Substitutions in a minibinder against a Deinococcus Sec-C motif containing protein

The target is a Sec-C motif containing protein from Deinococcus, possibly a single domain of it.

Target sequence: MMRARYSAFALGDEAFVRRTWHPDHCPPDLNLDDGTRYLGLKVHAAQDDEVEFTVRLRAPGQGPGSFRERSRFTRLGGAWVYVDGDLT

Starting binder: MSVEEARREAERIVERIERRIRREGLENIFPYRLGLYRAKRKRIKLLKTDDLEEAEKILAKIRAVEKVLFPNN

Structure prediction before any mutation:
Amino acid sequence: MMRARYSAFALGDEAFVRRTWHPDHCPPDLNLDDGTRYLGLKVHAAQDDEVEFTVRLRAPGQGPGSFRERSRFTRLGGAWVYVDGDLT
Amino acid sequence: MSVEEARREAERIVERIERRIRREGLENIFPYRLGLYRAKRKRIKLLKTDDLEEAEKILAKIRAVEKVLFPNN
């Protein structure tokens, strides 16, 4: 799920991102056609319902950036959805 | 630090994040919008928290958001 969601962000596929986000946590407006470039994903750990990863990206008018997150996923209606995560 | 002090500090951090996002024209850029959204939700959670240890953990997560969004402050 994590790699598919990363690809959806990189492609600006808002329907996929919203569909795979727990509805109680999903931001109201995604606006993924914002000029942000996604430069890479590195998965550090994946166990049970958690994934720890680093995303590298570049927002418009900004230098390169990265964030590392430990994300939680859960099953909703028989499918895995993203819930939230903690930045590390 | 007290729980009330942690709540006040969280509010100050969220306001600082929001002001910088506006100043730099980042309101419509998803990583920053998501960061602000998450910080605001954590601040609301902190308002409902009466345990100091939990309050300090939530505050630390809000500080981490600011550090990720604006690492060269």
């Amino acid at each position: 799920m994590m790699r598919a969601r990363y690809s959806a962000f990189a492609l600006g596929d808002e329907a996929f991102v919203r569909r795979t986000w727990h509805p109680d946590h999903c931001p109201p407006d995604l606006n993924l056609d914002d000029g942000t470039r996604y430069l890479g994903l590195k998965v550090h750990a994946a166990q049970d319902d958690e994934v720890e990863f680093t995303v590298r990206l570049r927002a418009p008018g900004q230098g390169p950036g990265s964030f590392r997150e430990r994300s939680r996923f859960t099953r909703l209606g028989g499918a895995w959805v993203y819930v939230d995560g903690d930045l590390t | 630090m007290s729980v009330e002090e942690a709540r006040r500090e969280a509010e100050r951090i969220v306001e600082r994040i929001e002001r910088r996002i506006r100043r730099e024209g980042l309101e419509n850029i998803f990583p920053y919008r998501l960061g602000l959204y998450r910080a605001k939700r954590k601040r609301i959670k902190l308002l409902k928290t009466d345990d100091l240890e939990e309050a300090e953990k939530i505050l630390a997560k809000i500080r981490a958001v600011e550090k990720v969004l604006f690492p060269n402050n």

All structures and binding effects here are computed, and none has been tested experimentally.

Variant 1. In the model, R41->L renders the binder far less sticky toward the target than the starting design, our first reference. Binder R41, in helix 2, hydrogen bonds to the backbone of target D24. Leucine's side chain cannot do this, which may explain why no reliable complex emerges.

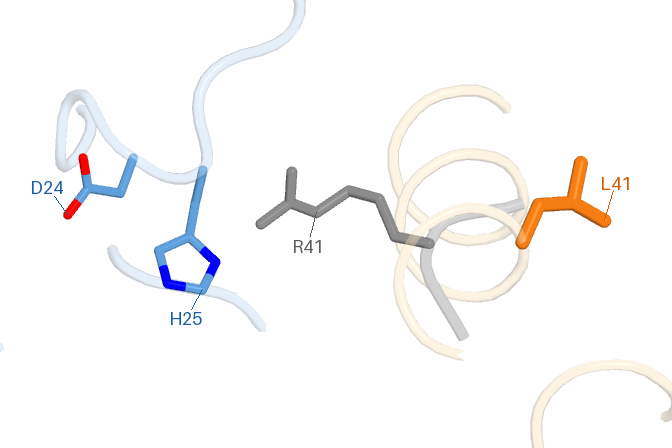
R41->L near target D24 and H25, overlaid on the earlier pose, with the old side chain gray, the new one orange and target residues blue. Dashes in these pictures mark polar contacts in a single prediction; only those that persist from model to model count as bonds in the text.

Variant 2. Following L26->I + K42->M, the target is predicted to be bound worse than by the reference. Binder loop residue L26 rests against target Q62, which isoleucine only grazes. In helix 2, methionine gives up lysine's positive charge and faint contact with target G85 and D86. Either loss could matter.

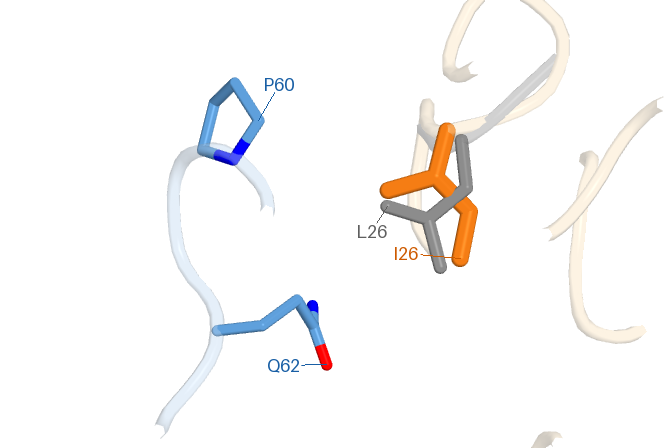
L26->I beside target P60 and Q62.

Variant 3. The F30->Y + P31->F variant is computed to bind less strongly than the reference. In helix 2, binder Y30 keeps the phenylalanine's contacts with target F9, W21, L30, L32 and D34, while F31 reaches target F67 as well as L57. Binder Y37, however, loses some contacts with target H25 and C26. A hydroxyl in a hydrophobic site or extra bulk at 31 may be responsible.

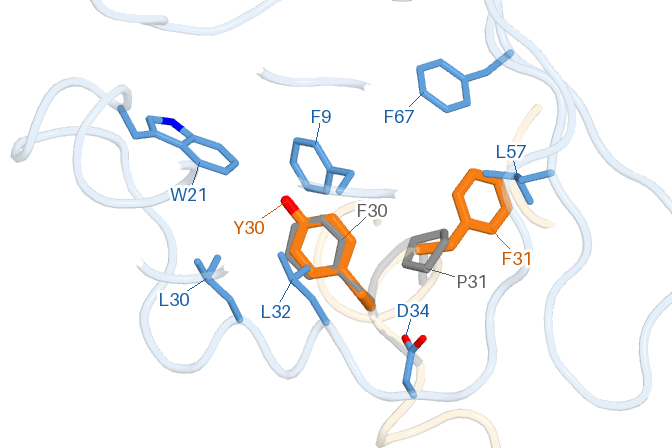
F30->Y + P31->F among target F9, W21, L30, L32, D34, L57 and F67.

Variant 4. Taken together, Y37->F + K40->E appear to disfavor binding greatly, with no dependable pose predicted. Binder Y37, in helix 2, lies along target H25 through P28 and hydrogen bonds to the H25 and C26 backbone, using a hydroxyl that phenylalanine lacks. K40 has no lasting contact, but reversing its charge could be costly near this acidic target surface. The two effects cannot be separated.

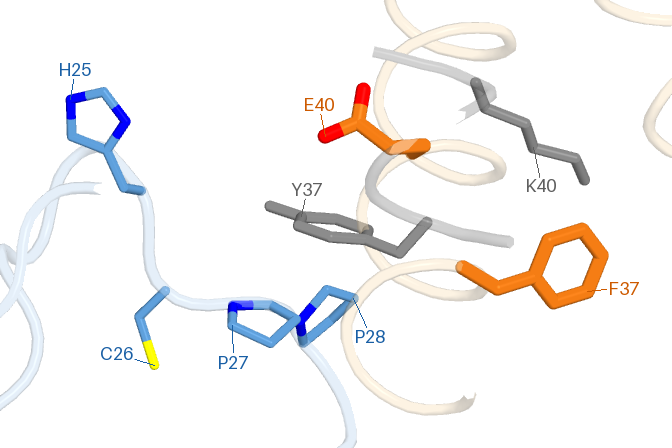
Y37->F + K40->E near target H25, C26, P27 and P28.

Variant 5. On this prediction, R33->A + K61->F would make binding much weaker. In helix 2, binder R33 hydrogen bonds to the backbone of target D29 and L30; in helix 3, K61 forms a salt bridge with target D86. Neither replacement can supply these polar contacts, a plausible reason that the binder cannot be placed reliably.

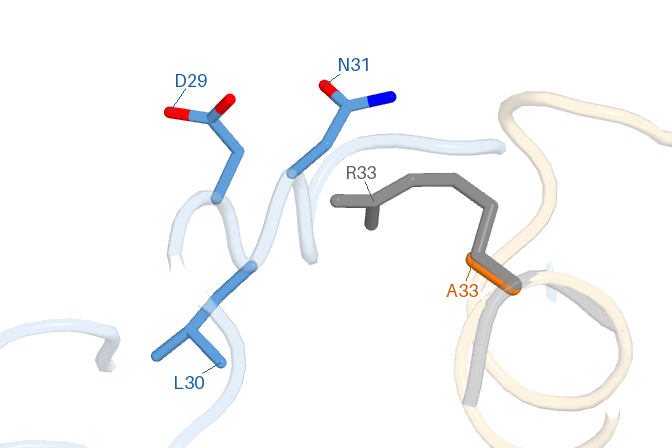
R33->A near target D29, L30 and N31, overlaid on the earlier pose.

Variant 6. In the model, L34->F + K67->R renders the binder stickier than the reference. Binder L34, in helix 2, touches target W21, while the broader phenylalanine ring covers both W21 and P27. In helix 3, R67 just brushes target T88, where lysine had no steady contact. The added ring packing is the likelier contributor, though not isolated here. Both substitutions enter the reference.

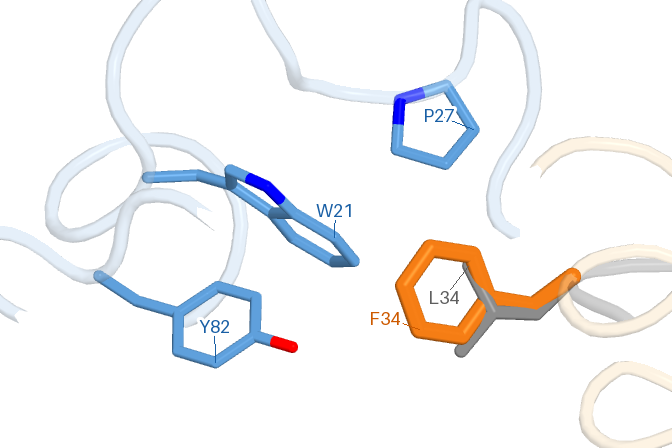
L34->F beside target W21, P27 and Y82.

Variant 7. Following A64->L, the target is expected to be bound about as well as by the reference, so alanine stays. In helix 3, leucine turns a marginal contact with target L87 into packing against L87 and T88. Binder P31, R33 and R38 each lose a contact, perhaps canceling the gain.

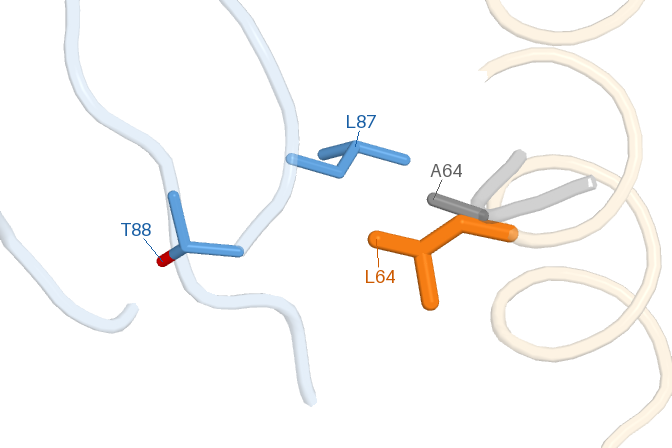
A64->L beside target L87 and T88.

Variant 8. The K42->R variant is computed to bind more strongly than the reference, and replaces it. Binder K42 pairs with target D86; arginine instead pairs with target D84 and hydrogen bonds to the G85 backbone. Binder R38 also gains a salt bridge to target D84. Arginine's multiple hydrogen-bond donors seem to suit this acidic strand, despite some lost packing by binder P31 and R38.

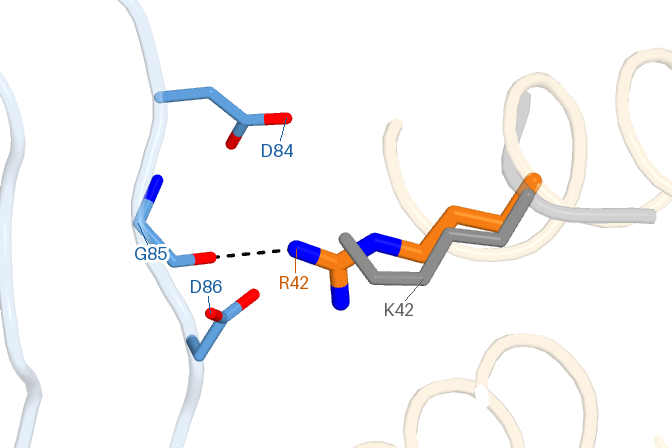
K42->R beside target D84, G85 and D86.

Variant 9. Taken together, F30->Y + Y37->K appear to disfavor binding heavily, and the modeled pose becomes uncertain. Binder Y30 kept its contacts in variant 3, so suspicion falls more on K37, which removes the ring lying along target H25 through P28. The tyrosine at 30 may still share the cost.

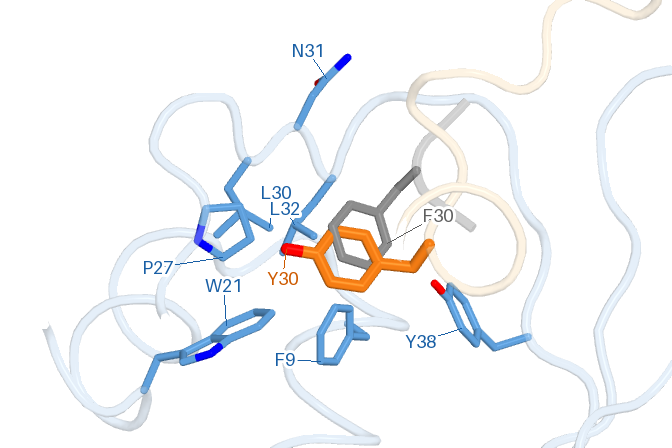
F30->Y among target F9, W21, P27, L30, N31, L32 and Y38.

Variant 10. On this prediction, R42->Y would make binding weaker. Tyrosine keeps the hydrogen bond to the target G85 backbone and adds one to target D86, but the salt bridges from binder positions 42 and 38 to target D84 both disappear. Neutral hydrogen bonds seem a poor exchange for positive charge here.

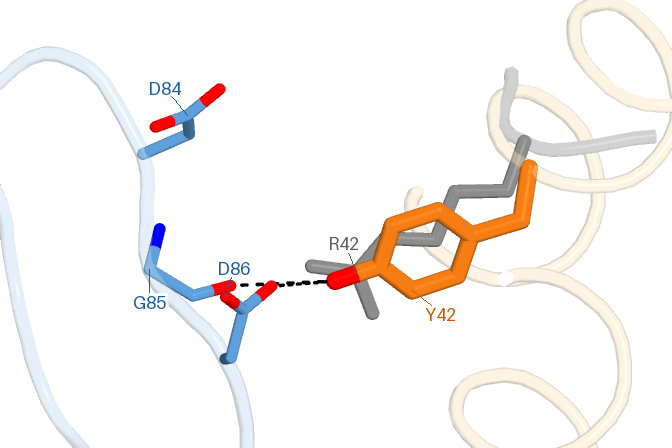
R42->Y beside target D84, G85 and D86.

Variant 11. In the model, A64->M + V68->F renders the binder less sticky than the reference. In helix 3, binder M64 packs against target L87 and T88, as leucine did without net effect. Binder V68 fits against target F67 and L87, whereas phenylalanine leaves L87 for S66 and F67. The ring may be too large here, although methionine could also contribute.

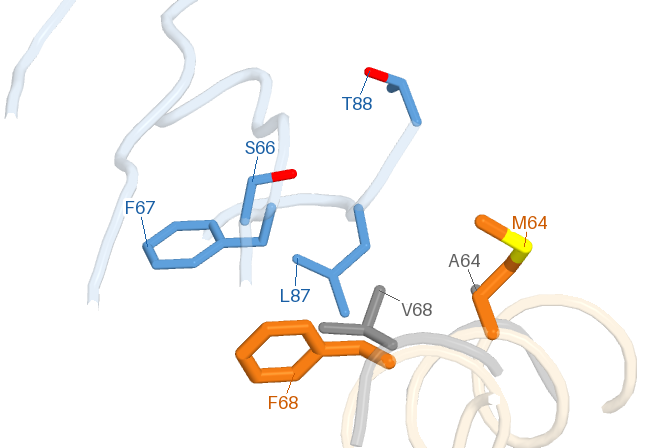
A64->M + V68->F near target S66, F67, L87 and T88.

Variant 12. Following F34->L, the target is predicted to be bound worse than by the reference. Leucine still meets target W21 but no longer reaches P27. This reversal isolates binder position 34 and supports the idea that its ring contributed to the gain in variant 6.

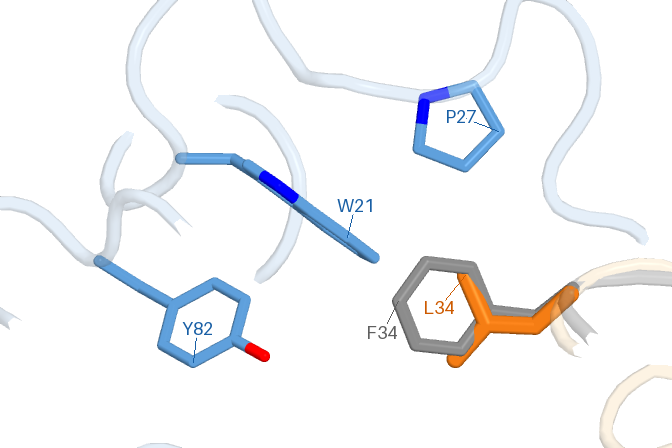
F34->L beside target W21, P27 and Y82.

Variant 13. The F30->M + R38->H variant is computed to bind far less strongly than the reference, with no trustworthy pose. Methionine removes the binder ring nestled among target F9, W21, L30 and L32. Histidine, short and mostly neutral, is unlikely to replace binder R38's salt bridges to target E69 and D84 or its hydrogen bond to the G85 backbone. Either loss could explain the result.

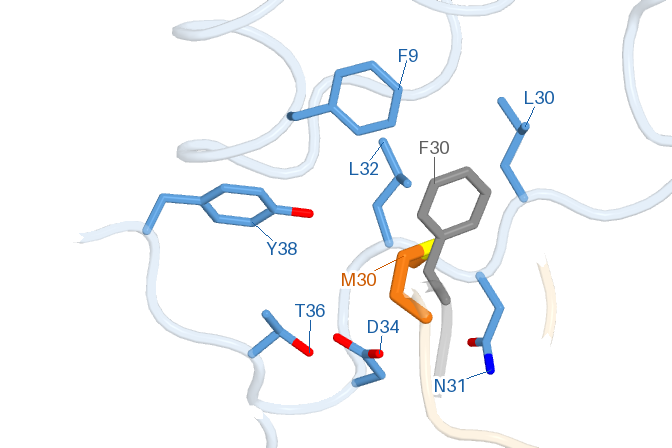
F30->M among target F9, L30, N31, L32, D34, T36 and Y38.

Variant 14. Taken together, E24->I + K61->V appear to disfavor binding severely, and the prediction settles on no reliable complex. Binder E24, in helix 1, only skims target Q62, while valine removes binder K61's salt bridge to target D86. Variant 5 also lacked this lysine, suggesting that it matters, though neither variant changes it alone.

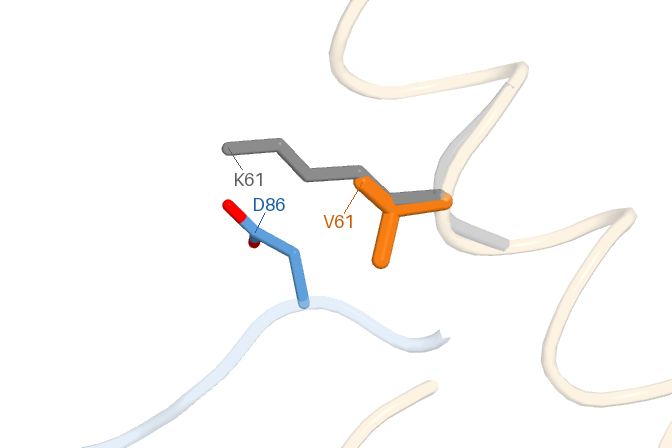
K61->V near target D86, overlaid on the earlier pose.

Variant 15. On this prediction, N28->H + F34->M would make binding much weaker. Binder loop residue N28 makes a backbone hydrogen bond with target N31, whereas histidine lies against target W21. Binder M34 abandons target W21 and P27 for L57, Q62, G65 and S66. These new partners suggest that the binder has shifted, and either substitution could be the cause.

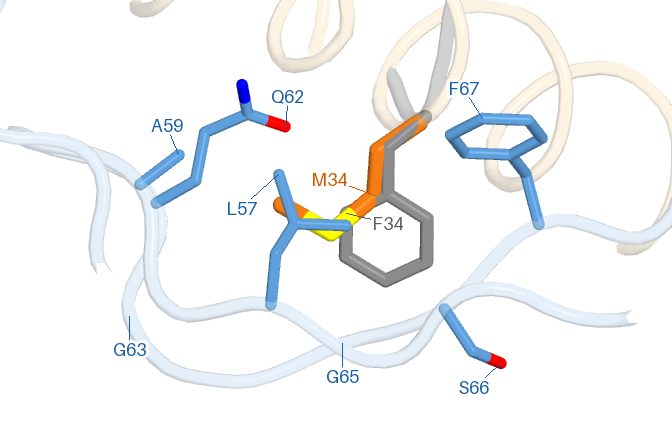
F34->M near target L57, A59, Q62, G63, G65, S66 and F67, with the old binder overlaid on the new pose.

Variant 16. In the model, R20->E + P31->I renders the binder stickier than the reference. Binder P31 only lightly contacts target D34, T36 and L57, while isoleucine packs against L57. Binder R42 also gains a salt bridge to target D86. Position 20, in helix 1, has no steady target contact before or after, so hydrophobic packing at 31 is the simpler, unproven explanation. Both substitutions enter the reference.

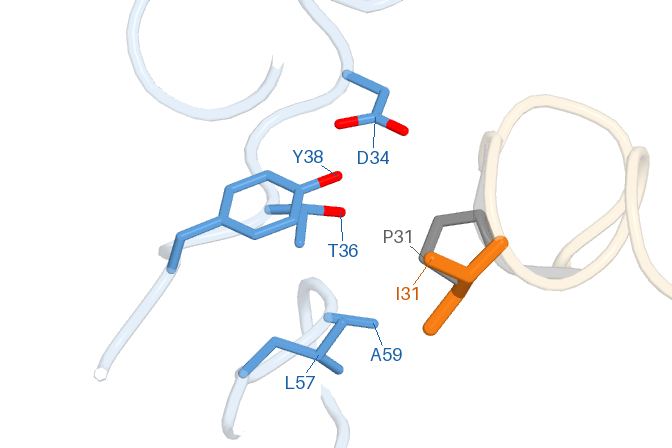
P31->I among target D34, T36, Y38, L57 and A59.

Variant 17. Following F34->Y + Y37->F, the target is expected to be bound about as well as by the reference, which is retained. Binder Y34 keeps target W21 and P27 and adds a hydrogen bond to target Y82. Binder F37 keeps target P27 and P28 but loses H25 and C26. Gain and loss may offset each other; in this background, the hydroxyl at 37 is dispensable.

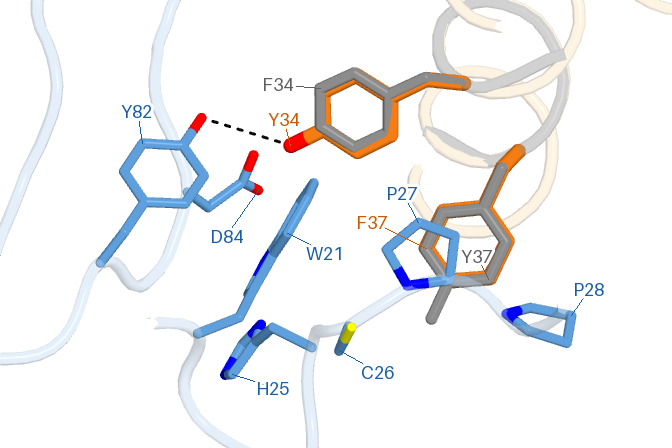
F34->Y + Y37->F near target W21, H25, C26, P27, P28, Y82 and D84.

The best design is variant 16, carrying R20->E + P31->I + L34->F + K42->R + K67->R. Its interface is modeled with confidence, and its predicted binding is far better than the starting design's.

Final binder: MSVEEARREAERIVERIEREIRREGLENIFIYRFGLYRAKRRRIKLLKTDDLEEAEKILAKIRAVERVLFPNN

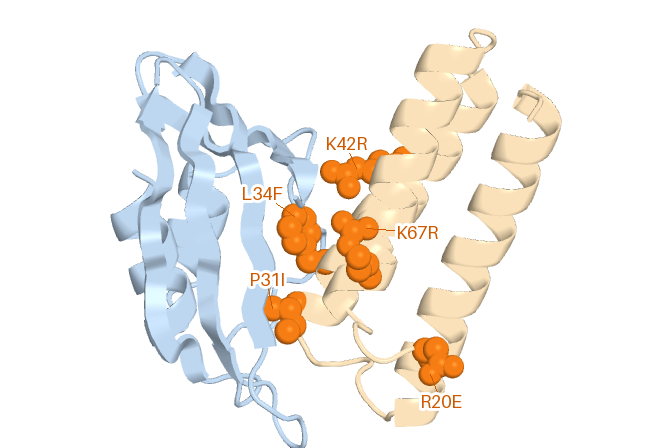
The final complex, with the target pale blue, the binder pale orange and side chains that differ from the start as orange spheres.

The predictions favor a binder whose helix 2 combines hydrophobic packing with positive charge. They favor phenylalanine at 30 against target F9, W21, L30 and L32, an aromatic ring at 34 across target W21 and P27, and another at 37 along target P27 and P28. Isoleucine at 31 appears to suit target L57.

Around these, the models favor binder R33 at target D29, R41 at the target D24 backbone, and R38, R42 and helix 3's K61 facing target E69, D84 and D86. The evidence is most direct for positions 34, 41 and 42, which were changed singly.

The predictions argue against removing these charges or exchanging the rings for nonaromatic side chains. Extra bulk at binder positions 64 and 68, near target L87, brings no predicted benefit, so alanine and valine appear sufficient there.